Q: How does a binder grip a site where greasy helical side chains lie beside an exposed glutamine and several aspartates? It has to cover nonpolar surface while giving polar groups partners to replace water.

The target is an extracellular solute-binding protein from Saccharibacillus: MKRKKMGIWMLLIASILMLAGCGKEDGVLIFMSDKASSSREGIDVIQEKLNADVPDLKAEFNYSPMFDLQKVLVEYAAGGNSIVILPEDSIKIYGKDGAHVVLDDYFDQADYPDGVFESGVLKDGDRDATLEKHLFGIPVKDMKMFQDAGYTPDGMLACVLINAPDKDAAIKVLQKLAEG

The starting binder is a nanobody: QVQLVESGGGLVQAGGSLRLSCAASGSDFIFVFMGWYRQAPGKQRELVAAITSGGSTAYADSVKGRFTISRGNAKNTVYLQMNSLSVEDTAVYYCAADTDPERVVRIIRNTPDYWGQGTQVTVSS

Computed backbone of the complex, before any changes:
Amino acid sequence: MKRKKMGIWMLLIASILMLAGCGKEDGVLIFMSDKASSSREGIDVIQEKLNADVPDLKAEFNYSPMFDLQKVLVEYAAGGNSIVILPEDSIKIYGKDGAHVVLDDYFDQADYPDGVFESGVLKDGDRDATLEKHLFGIPVKDMKMFQDAGYTPDGMLACVLINAPDKDAAIKVLQKLAEG
Amino acid sequence: QVQLVESGGGLVQAGGSLRLSCAASGSDFIFVFMGWYRQAPGKQRELVAAITSGGSTAYADSVKGRFTISRGNAKNTVYLQMNSLSVEDTAVYYCAADTDPERVVRIIRNTPDYWGQGTQVTVSS
Repeated sequence: MKRKKMGIWMLLIASILMLAGCGKEDGVLIFMSDKASSSREGIDVIQEKLNADVPDLKAEFNYSPMFDLQKVLVEYAAGGNSIVILPEDSIKIYGKDGAHVVLDDYFDQADYPDGVFESGVLKDGDRDATLEKHLFGIPVKDMKMFQDAGYTPDGMLACVLINAPDKDAAIKVLQKLAEG
Repeated sequence: QVQLVESGGGLVQAGGSLRLSCAASGSDFIFVFMGWYRQAPGKQRELVAAITSGGSTAYADSVKGRFTISRGNAKNTVYLQMNSLSVEDTAVYYCAADTDPERVVRIIRNTPDYWGQGTQVTVSS
């Protein structure tokens, strides 16, 4: 095998490996768990619409039918999730620590008043979050895709995680969920 | 004074297995979070496996299916069973723990409150 031919292949392989070797999830994972014991038929409808309307974002629901705060903890830390959809009280607990992205630049607060509350903002270099009032979550009851699917459980918020692998992609999925 | 003490590291051939242990001493309480982090030369420290006091677990994609975290019978004891080891698993492995389930950002940013001194795992080809 000629040295030039081998070198060209090694450069192509290295480029592919560098892209694949980033170790990030390729899609926008959505961890959802509610306290209701009912089944989640509406999630399948929403998943199909996301697949049809924004297939390149590769959004995927991971629905947990039994709410467990310790499961939520490990999913925040190590689940590779970009969006969480959880009971409001759980969101507010983890929010004080600064786990959620401020959404003010991407949504109009006036459209989502129940998603505006005092919670933690973790700025670059800070060890601890500072409490500030912002739009931190989109109430499920106000989301067009959930409304159209006939599934609008009360007391649920959708948030973007600060450790989302691709925050821009996560925000686009959240906008799609909210706006239809 | 809380101390986390790791053991079980060493030199192993690729394809081999190791079992790491971590035990806490000096604690009157059960850690809500315990986990294994690793730091390879020139790399940032990463969370490899986590377990809660209630038994919920999570794993980094790079070790899923090969590594298993578990709790032992003794209070605040965890194990990491590492199978099918490769050269890329060579790192210092740290046991870490946290008591506050509401401070998840500390875990996300690799800053839980309690750390062991680390144990070296070296995988030879």

A: All structures and binding effects here are computed, not measured. Numbering is sequential along each chain, with no antibody scheme, and residues are the binder's unless assigned to the target. Initially, CDR2 hydrogen-bonds to target Gln70, while CDR3 covers target Leu73, Tyr76 and Tyr94 and forms salt bridges with target Asp97 and Asp128. Each trial modifies the parent, the best design so far.

Q: What do T57I, E102N and R109H do?

A: They are predicted to be deleterious, so the starting design stays. Ile57 remains peripheral, and Asn102 keeps the contact with target Ile93. His109 loses arginine's packing against target Leu122 and its hydrogen bond to the target Asp126 backbone, so shorter reach may contribute.

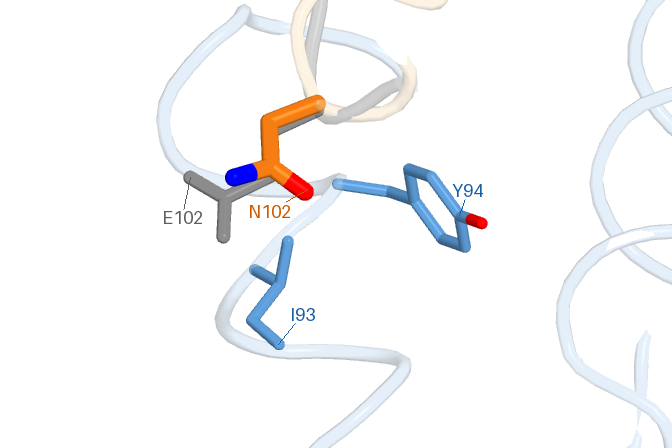
E102N beside target Ile93 and Tyr94, with the old side chain gray, the new one orange and target residues blue. Only one of the repeated predictions is pictured each time, with dashes for its possible hydrogen bonds; the text goes by what most predictions agree on, which may be fewer bonds.

Q: What about S56F with T99S?

A: Predicted binding is greatly improved, and this becomes the parent. In CDR2, Ser56 meets only target Lys71, whereas Phe56 spreads across target Asp68, Gln70 and Lys71. Val32 also gains contact with target Gln70. The ring plausibly covers the carbon portions of these polar side chains. Position 99 makes no lasting contact either way, though its contribution cannot be separated.

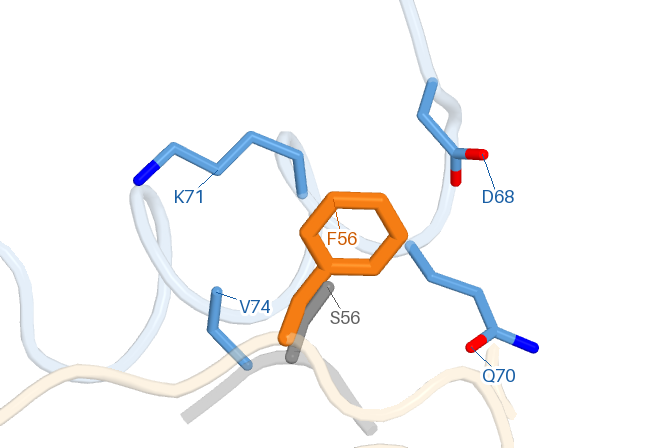
S56F with target Asp68, Gln70, Lys71 and Val74.

Q: How do V32T, T52V and P101Y fare?

A: Predicted binding is reduced, and the parent stands. Val52 adds contact with target Leu73 and Val74 but lacks the hydroxyl that bonds to target Gln70, which position 32 in CDR1 also leaves. Tyr101 reaches target Leu69, yet the added packing apparently fails to compensate.

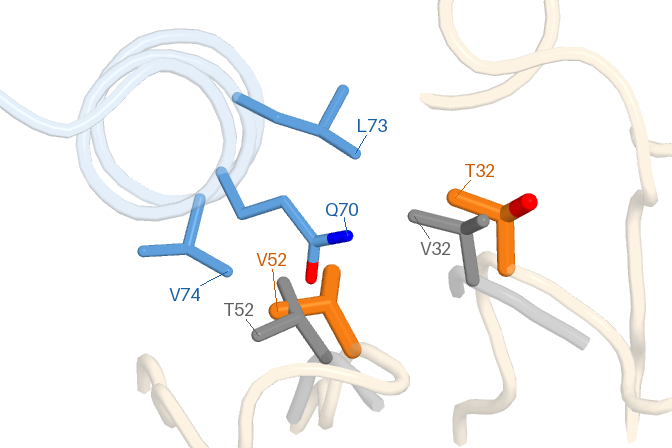
T52V and V32T near target Gln70, Leu73 and Val74.

Q: And A50S, E102D and I108F?

A: This set is predicted to be deleterious and is dropped. Position 50 still grazes target Val74, and 102 still meets target Ile93. Phe108 keeps isoleucine's partners, target Tyr76 and Asn163, and adds target Ala77 and Ile162. These contacts do not explain the loss.

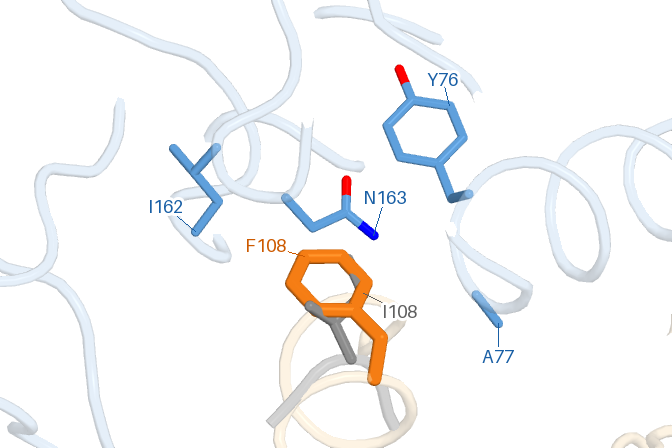
I108F among target Tyr76, Ala77, Ile162 and Asn163.

Q: What happens with T52I and F56S?

A: Predicted binding is greatly reduced, with no reliable placement of the binder, and neither is kept. The pair removes both the hydroxyl that bonds to target Gln70 and the ring that covers it, probably undermining the CDR2 grip.

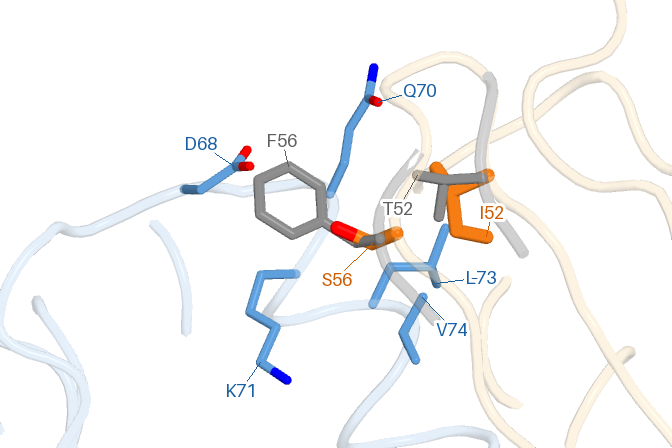
T52I and F56S with target Asp68, Gln70, Lys71 and Val74.

Q: What of V105R, R106W and I107F in CDR3?

A: Together they are predicted to be deleterious, so the parent stays. The aromatics turn glancing contacts into packing across target Leu73, Tyr76 and Ala77. However, Arg105 keeps only the backbone hydrogen bond to target Asp97, losing valine's packing, and Val104 leaves target Leu73 and Tyr76. The rings may displace a better-fitting arrangement.

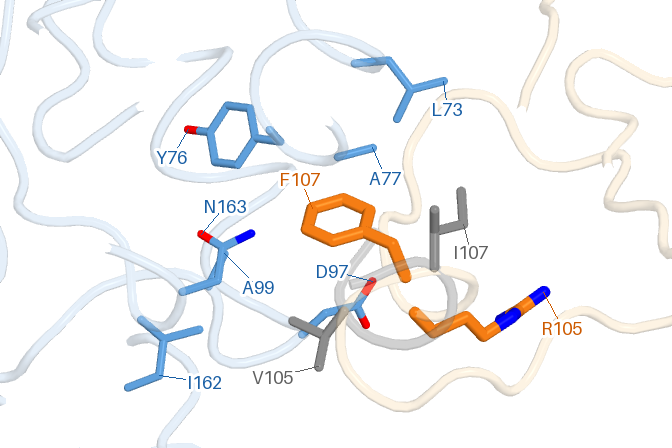
V105R and I107F near target Leu73, Tyr76, Ala77 and Asp97.

Q: How about A50D, T52A and I108K?

A: They are predicted to be strongly deleterious and are discarded. No dependable pose emerges, so the reasons are inferred from the parent. Ala52 cannot supply threonine's hydrogen bond, and charges arrive near target Val74 and Tyr76, where shedding water could be costly.

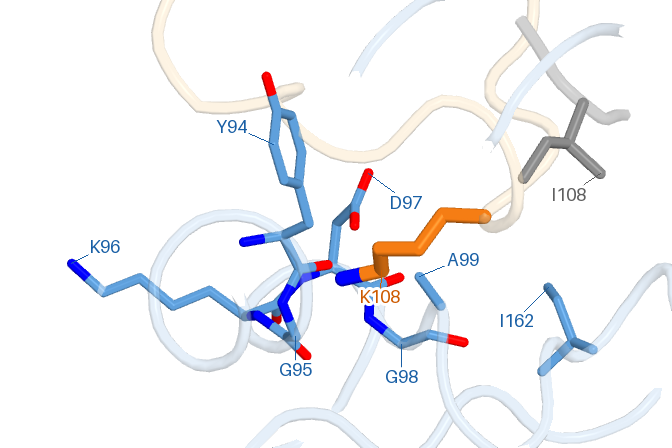
I108K, with the variant laid onto the earlier design's pose, near target Tyr94, Asp97 and Ile162.

Q: What do G54D, A58G and E102Y give?

A: Predicted binding is improved, and all three carry forward. Tyr102 extends glutamate's contact with target Ile93 to target Leu69, a nonpolar pair that should suit a ring. Asp54 retains the backbone hydrogen bond to target Gln70 and adds packing there, despite the nearby negative charge of target Asp68. Gly58 loosens contact with target Val74. No single substitution can be credited.

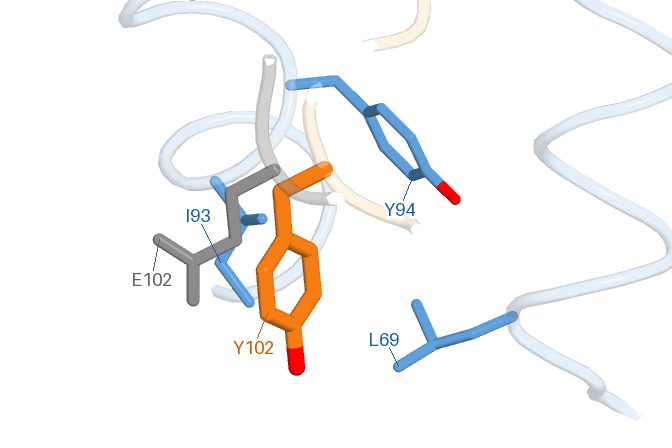
E102Y with target Leu69, Ile93 and Tyr94.

Q: And T52I with Y102A?

A: Predicted binding is sharply reduced, and the parent is retained. The pose becomes uncertain. Isoleucine cannot replace the threonine hydroxyl at target Gln70, and alanine is probably too small to span target Leu69 and Ile93.

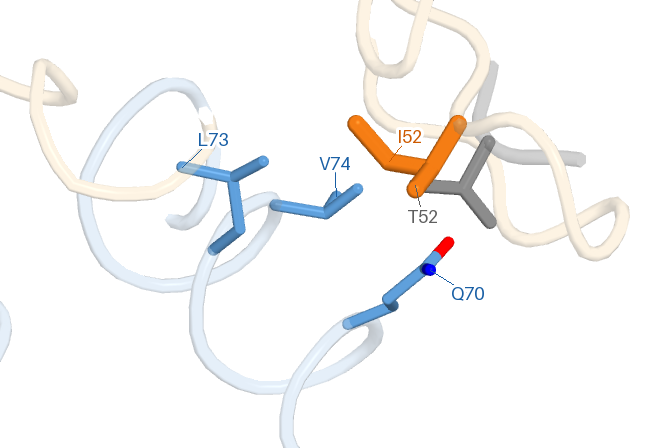
T52I beside target Gln70, Leu73 and Val74.

Q: What follows from F56S and Y102E?

A: Restoring these starting residues is predicted to be strongly deleterious, so both rings stay. Ser56 holds target Lys71 but gives up target Asp68 and Gln70, while Glu102 holds target Ile93 but loses target Leu69. This supports the value of the aromatic pair without apportioning it.

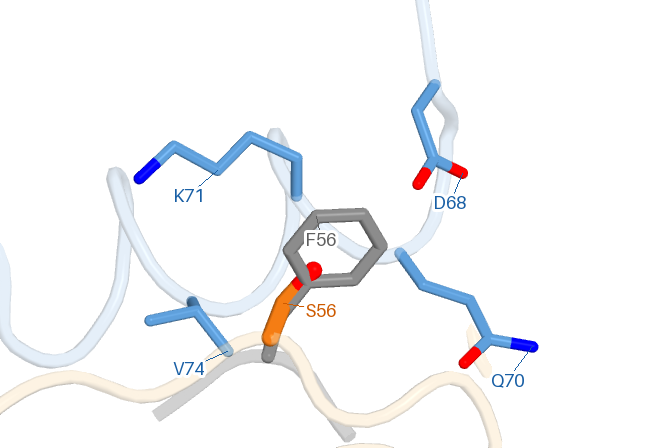
F56S with target Asp68, Gln70, Lys71 and Val74.

Q: How does the trial of T52H and V104W turn out?

A: Predicted binding is greatly reduced, leaving no trustworthy pose, and the parent stands. Val104 normally nestles among target Leu73, Tyr76 and Tyr94, where tryptophan may not fit. Histidine can form hydrogen bonds, but perhaps not with the geometry Thr52 offers target Gln70.

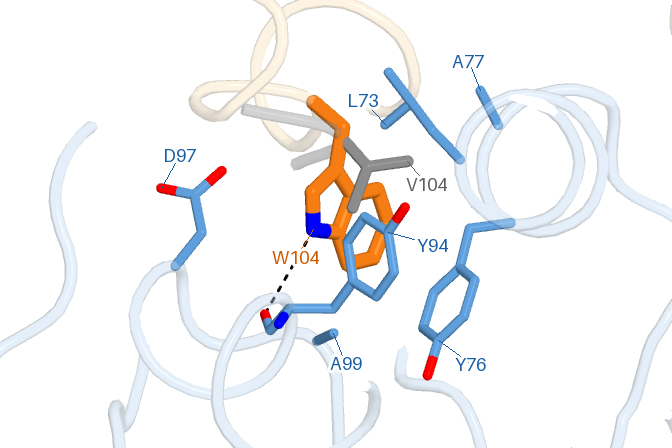
V104W among target Leu73, Tyr76, Tyr94 and Asp97.

Q: What about T52Q, S53Q and V105M?

A: The combination is predicted to be strongly deleterious and is set aside. Its placement is unresolved. In the parent, Thr52 and Ser53 both hydrogen-bond to target Gln70, and longer glutamines may overshoot. Methionine might also disturb valine's fit against target Asp97, Ala99 and Ile162.

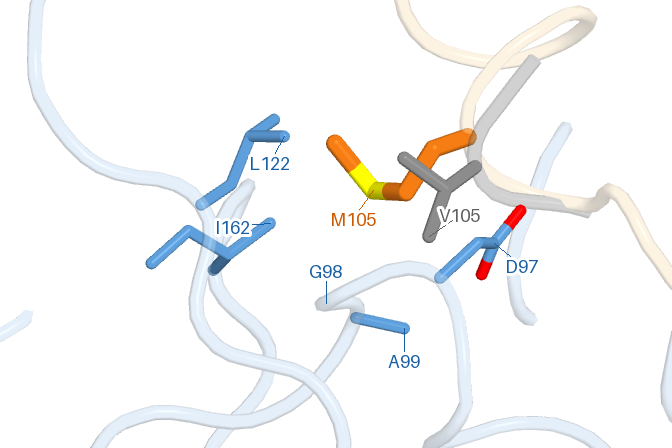
V105M near target Asp97, Ala99, Leu122 and Ile162.

Q: And T52I paired with R109H?

A: Predicted binding is much reduced, with no settled pose, and neither carries forward. In the parent, these positions hydrogen-bond to target Gln70 and the target Asp126 backbone, so two separate parts of the interface may weaken at once.

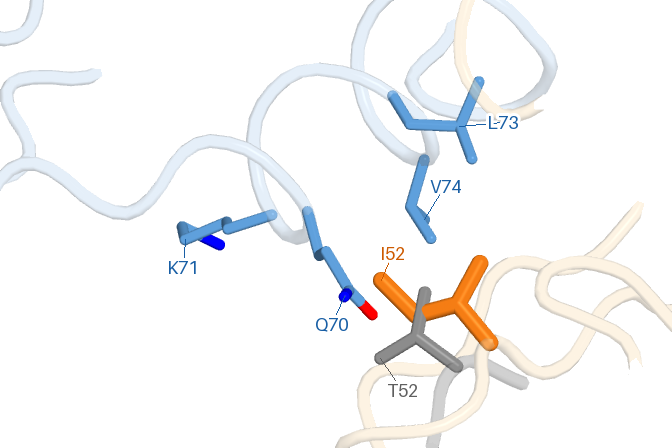
T52I with target Gln70, Lys71, Leu73 and Val74.

Q: What do I108T and R109Y do?

A: They are predicted to be deleterious, and the parent remains. Thr108 keeps target Asn163 but loses target Ala77. Tyr109 trades target Leu122 and Asp126 for target Ile162 and Asn163, bonding to the isoleucine's backbone, while Asn110 gains a bond to the target Arg127 backbone. The new contacts seem not to repay the old.

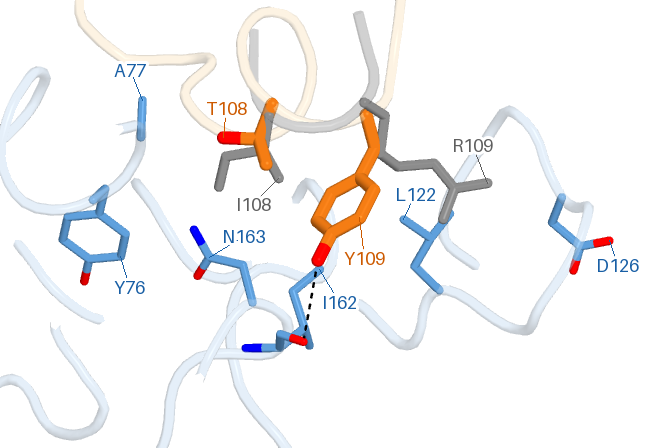
I108T and R109Y near target Ala77, Leu122, Asp126, Ile162 and Asn163.

Q: How do R106Y and I108N compare with the parent?

A: Predicted binding is reduced, so they are dropped. Tyr106 removes a positive charge near target Arg127 and lies against target Tyr76, Ala77 and Asn163, while Asn108 moves to target Arg127. The binder shifts, and Val104 loses target Leu73 and Tyr76. That echoes the variant containing Trp106, suggesting a ring here competes with Val104.

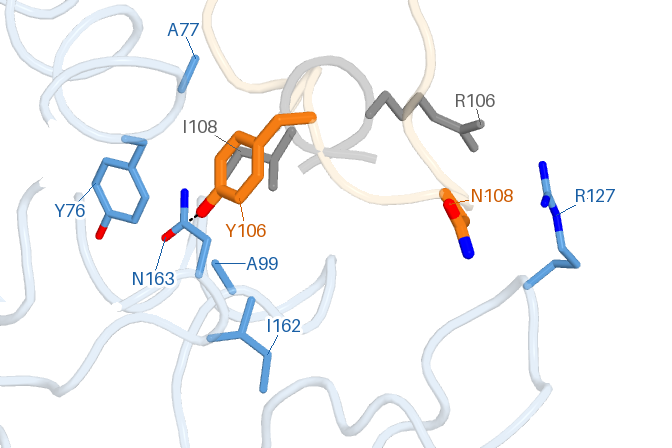
R106Y and I108N, with the old binder laid onto the new pose, near target Tyr76, Ala77, Arg127 and Asn163.

Q: What is the effect of T52Y with P101I?

A: The two are predicted to be strongly deleterious, and the parent stays. The variant cannot be placed reliably. Tyrosine has a hydroxyl, but probably holds it too far out to reproduce threonine's bond to target Gln70, and its ring may crowd the target helix. Pro101 only brushes target Leu73 and Tyr94, though replacing it could alter the shape of CDR3.

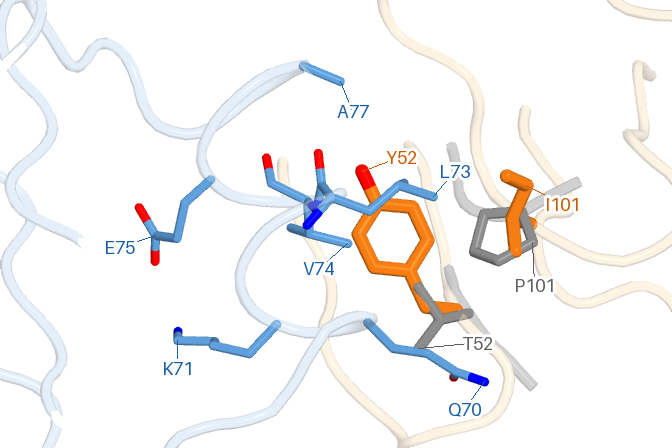
T52Y and P101I, with the variant laid onto the earlier design's pose, near target Gln70, Lys71, Leu73 and Val74.

Q: What happens with D98S and N110G?

A: The pair is predicted to be beneficial and joins the parent. Neither position holds a steady target contact before or after. Elsewhere, Arg103 gains a salt bridge to target Asp128, and Val104 loses target Leu73. An indirect effect on CDR3 shape is possible, but the contacts do not establish a cause.

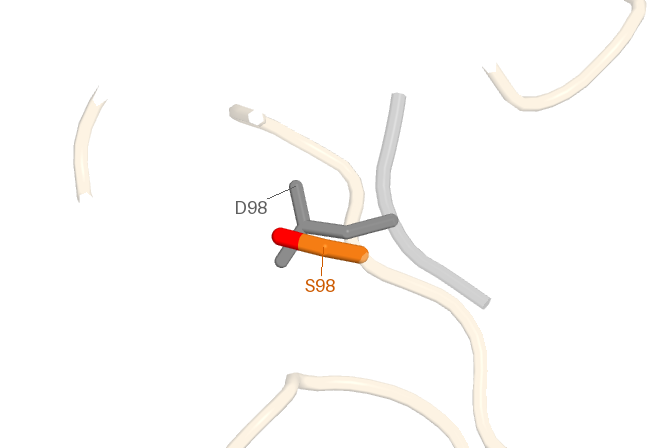
D98S, with no target residue close enough to be drawn.

Q: And D54S, Y102Q and V105R?

A: Predicted binding is greatly reduced, and the parent is kept. Ser54 removes the like charge near target Asp68 and adds a hydrogen bond to target Gln70, and Arg105 forms a salt bridge with target Asp97. But Gln102 loses target Leu69 and Tyr94, position 105 loses target Ala99, and Val104 leaves target Ala77. Lost packing may outweigh the polar gains.

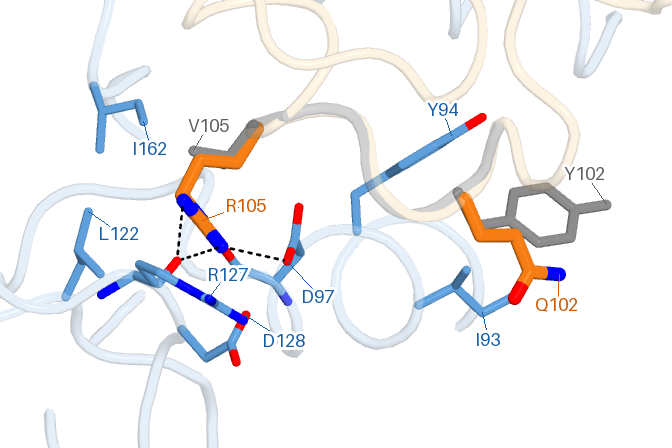
V105R and Y102Q with target Ile93, Tyr94, Asp97 and Arg127.

Q: Which design is best overall?

A: The one carrying G54D, S56F, A58G, D98S, T99S, E102Y and N110G. Its predicted binding is greatly improved over the start, and its interface is modelled with confidence.

Its sequence is: QVQLVESGGGLVQAGGSLRLSCAASGSDFIFVFMGWYRQAPGKQRELVAAITSDGFTGYADSVKGRFTISRGNAKNTVYLQMNSLSVEDTAVYYCAASSDPYRVVRIIRGTPDYWGQGTQVTVSS

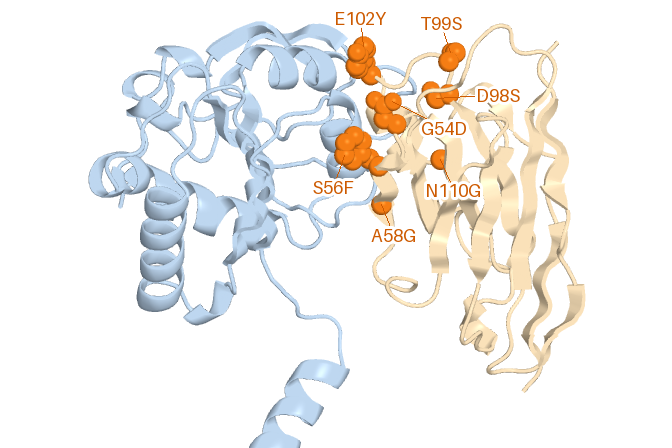
The whole final complex, with the target pale blue, the binder pale orange and side chains that differ from the start as orange spheres.

Q: What does this target want from a binder?

A: The predictions favor small hydroxyl side chains at 52 and 53 to hydrogen-bond with target Gln70, and an aromatic at 56 to cover that glutamine and its neighbors. In CDR3, they favor a second ring at 102 against target Leu69, Ile93 and Tyr94. Compact nonpolar residues suit 104 and 105, whose backbones bond to target Asp97, and isoleucine suits 108, beside target Ala77 and Asn163. Arginines at 103 and 106 answer the acidic patch of target Asp97 and Asp128, while Arg109 reaches target Leu122.

They disfavor replacing Thr52, stripping the rings from 56 and 102, enlarging 104 or 105, putting an aromatic at 106 or 109, and making 108 polar. Because the substitutions come in groups, these preferences are inferences, and added contacts alone do not ensure better predicted binding.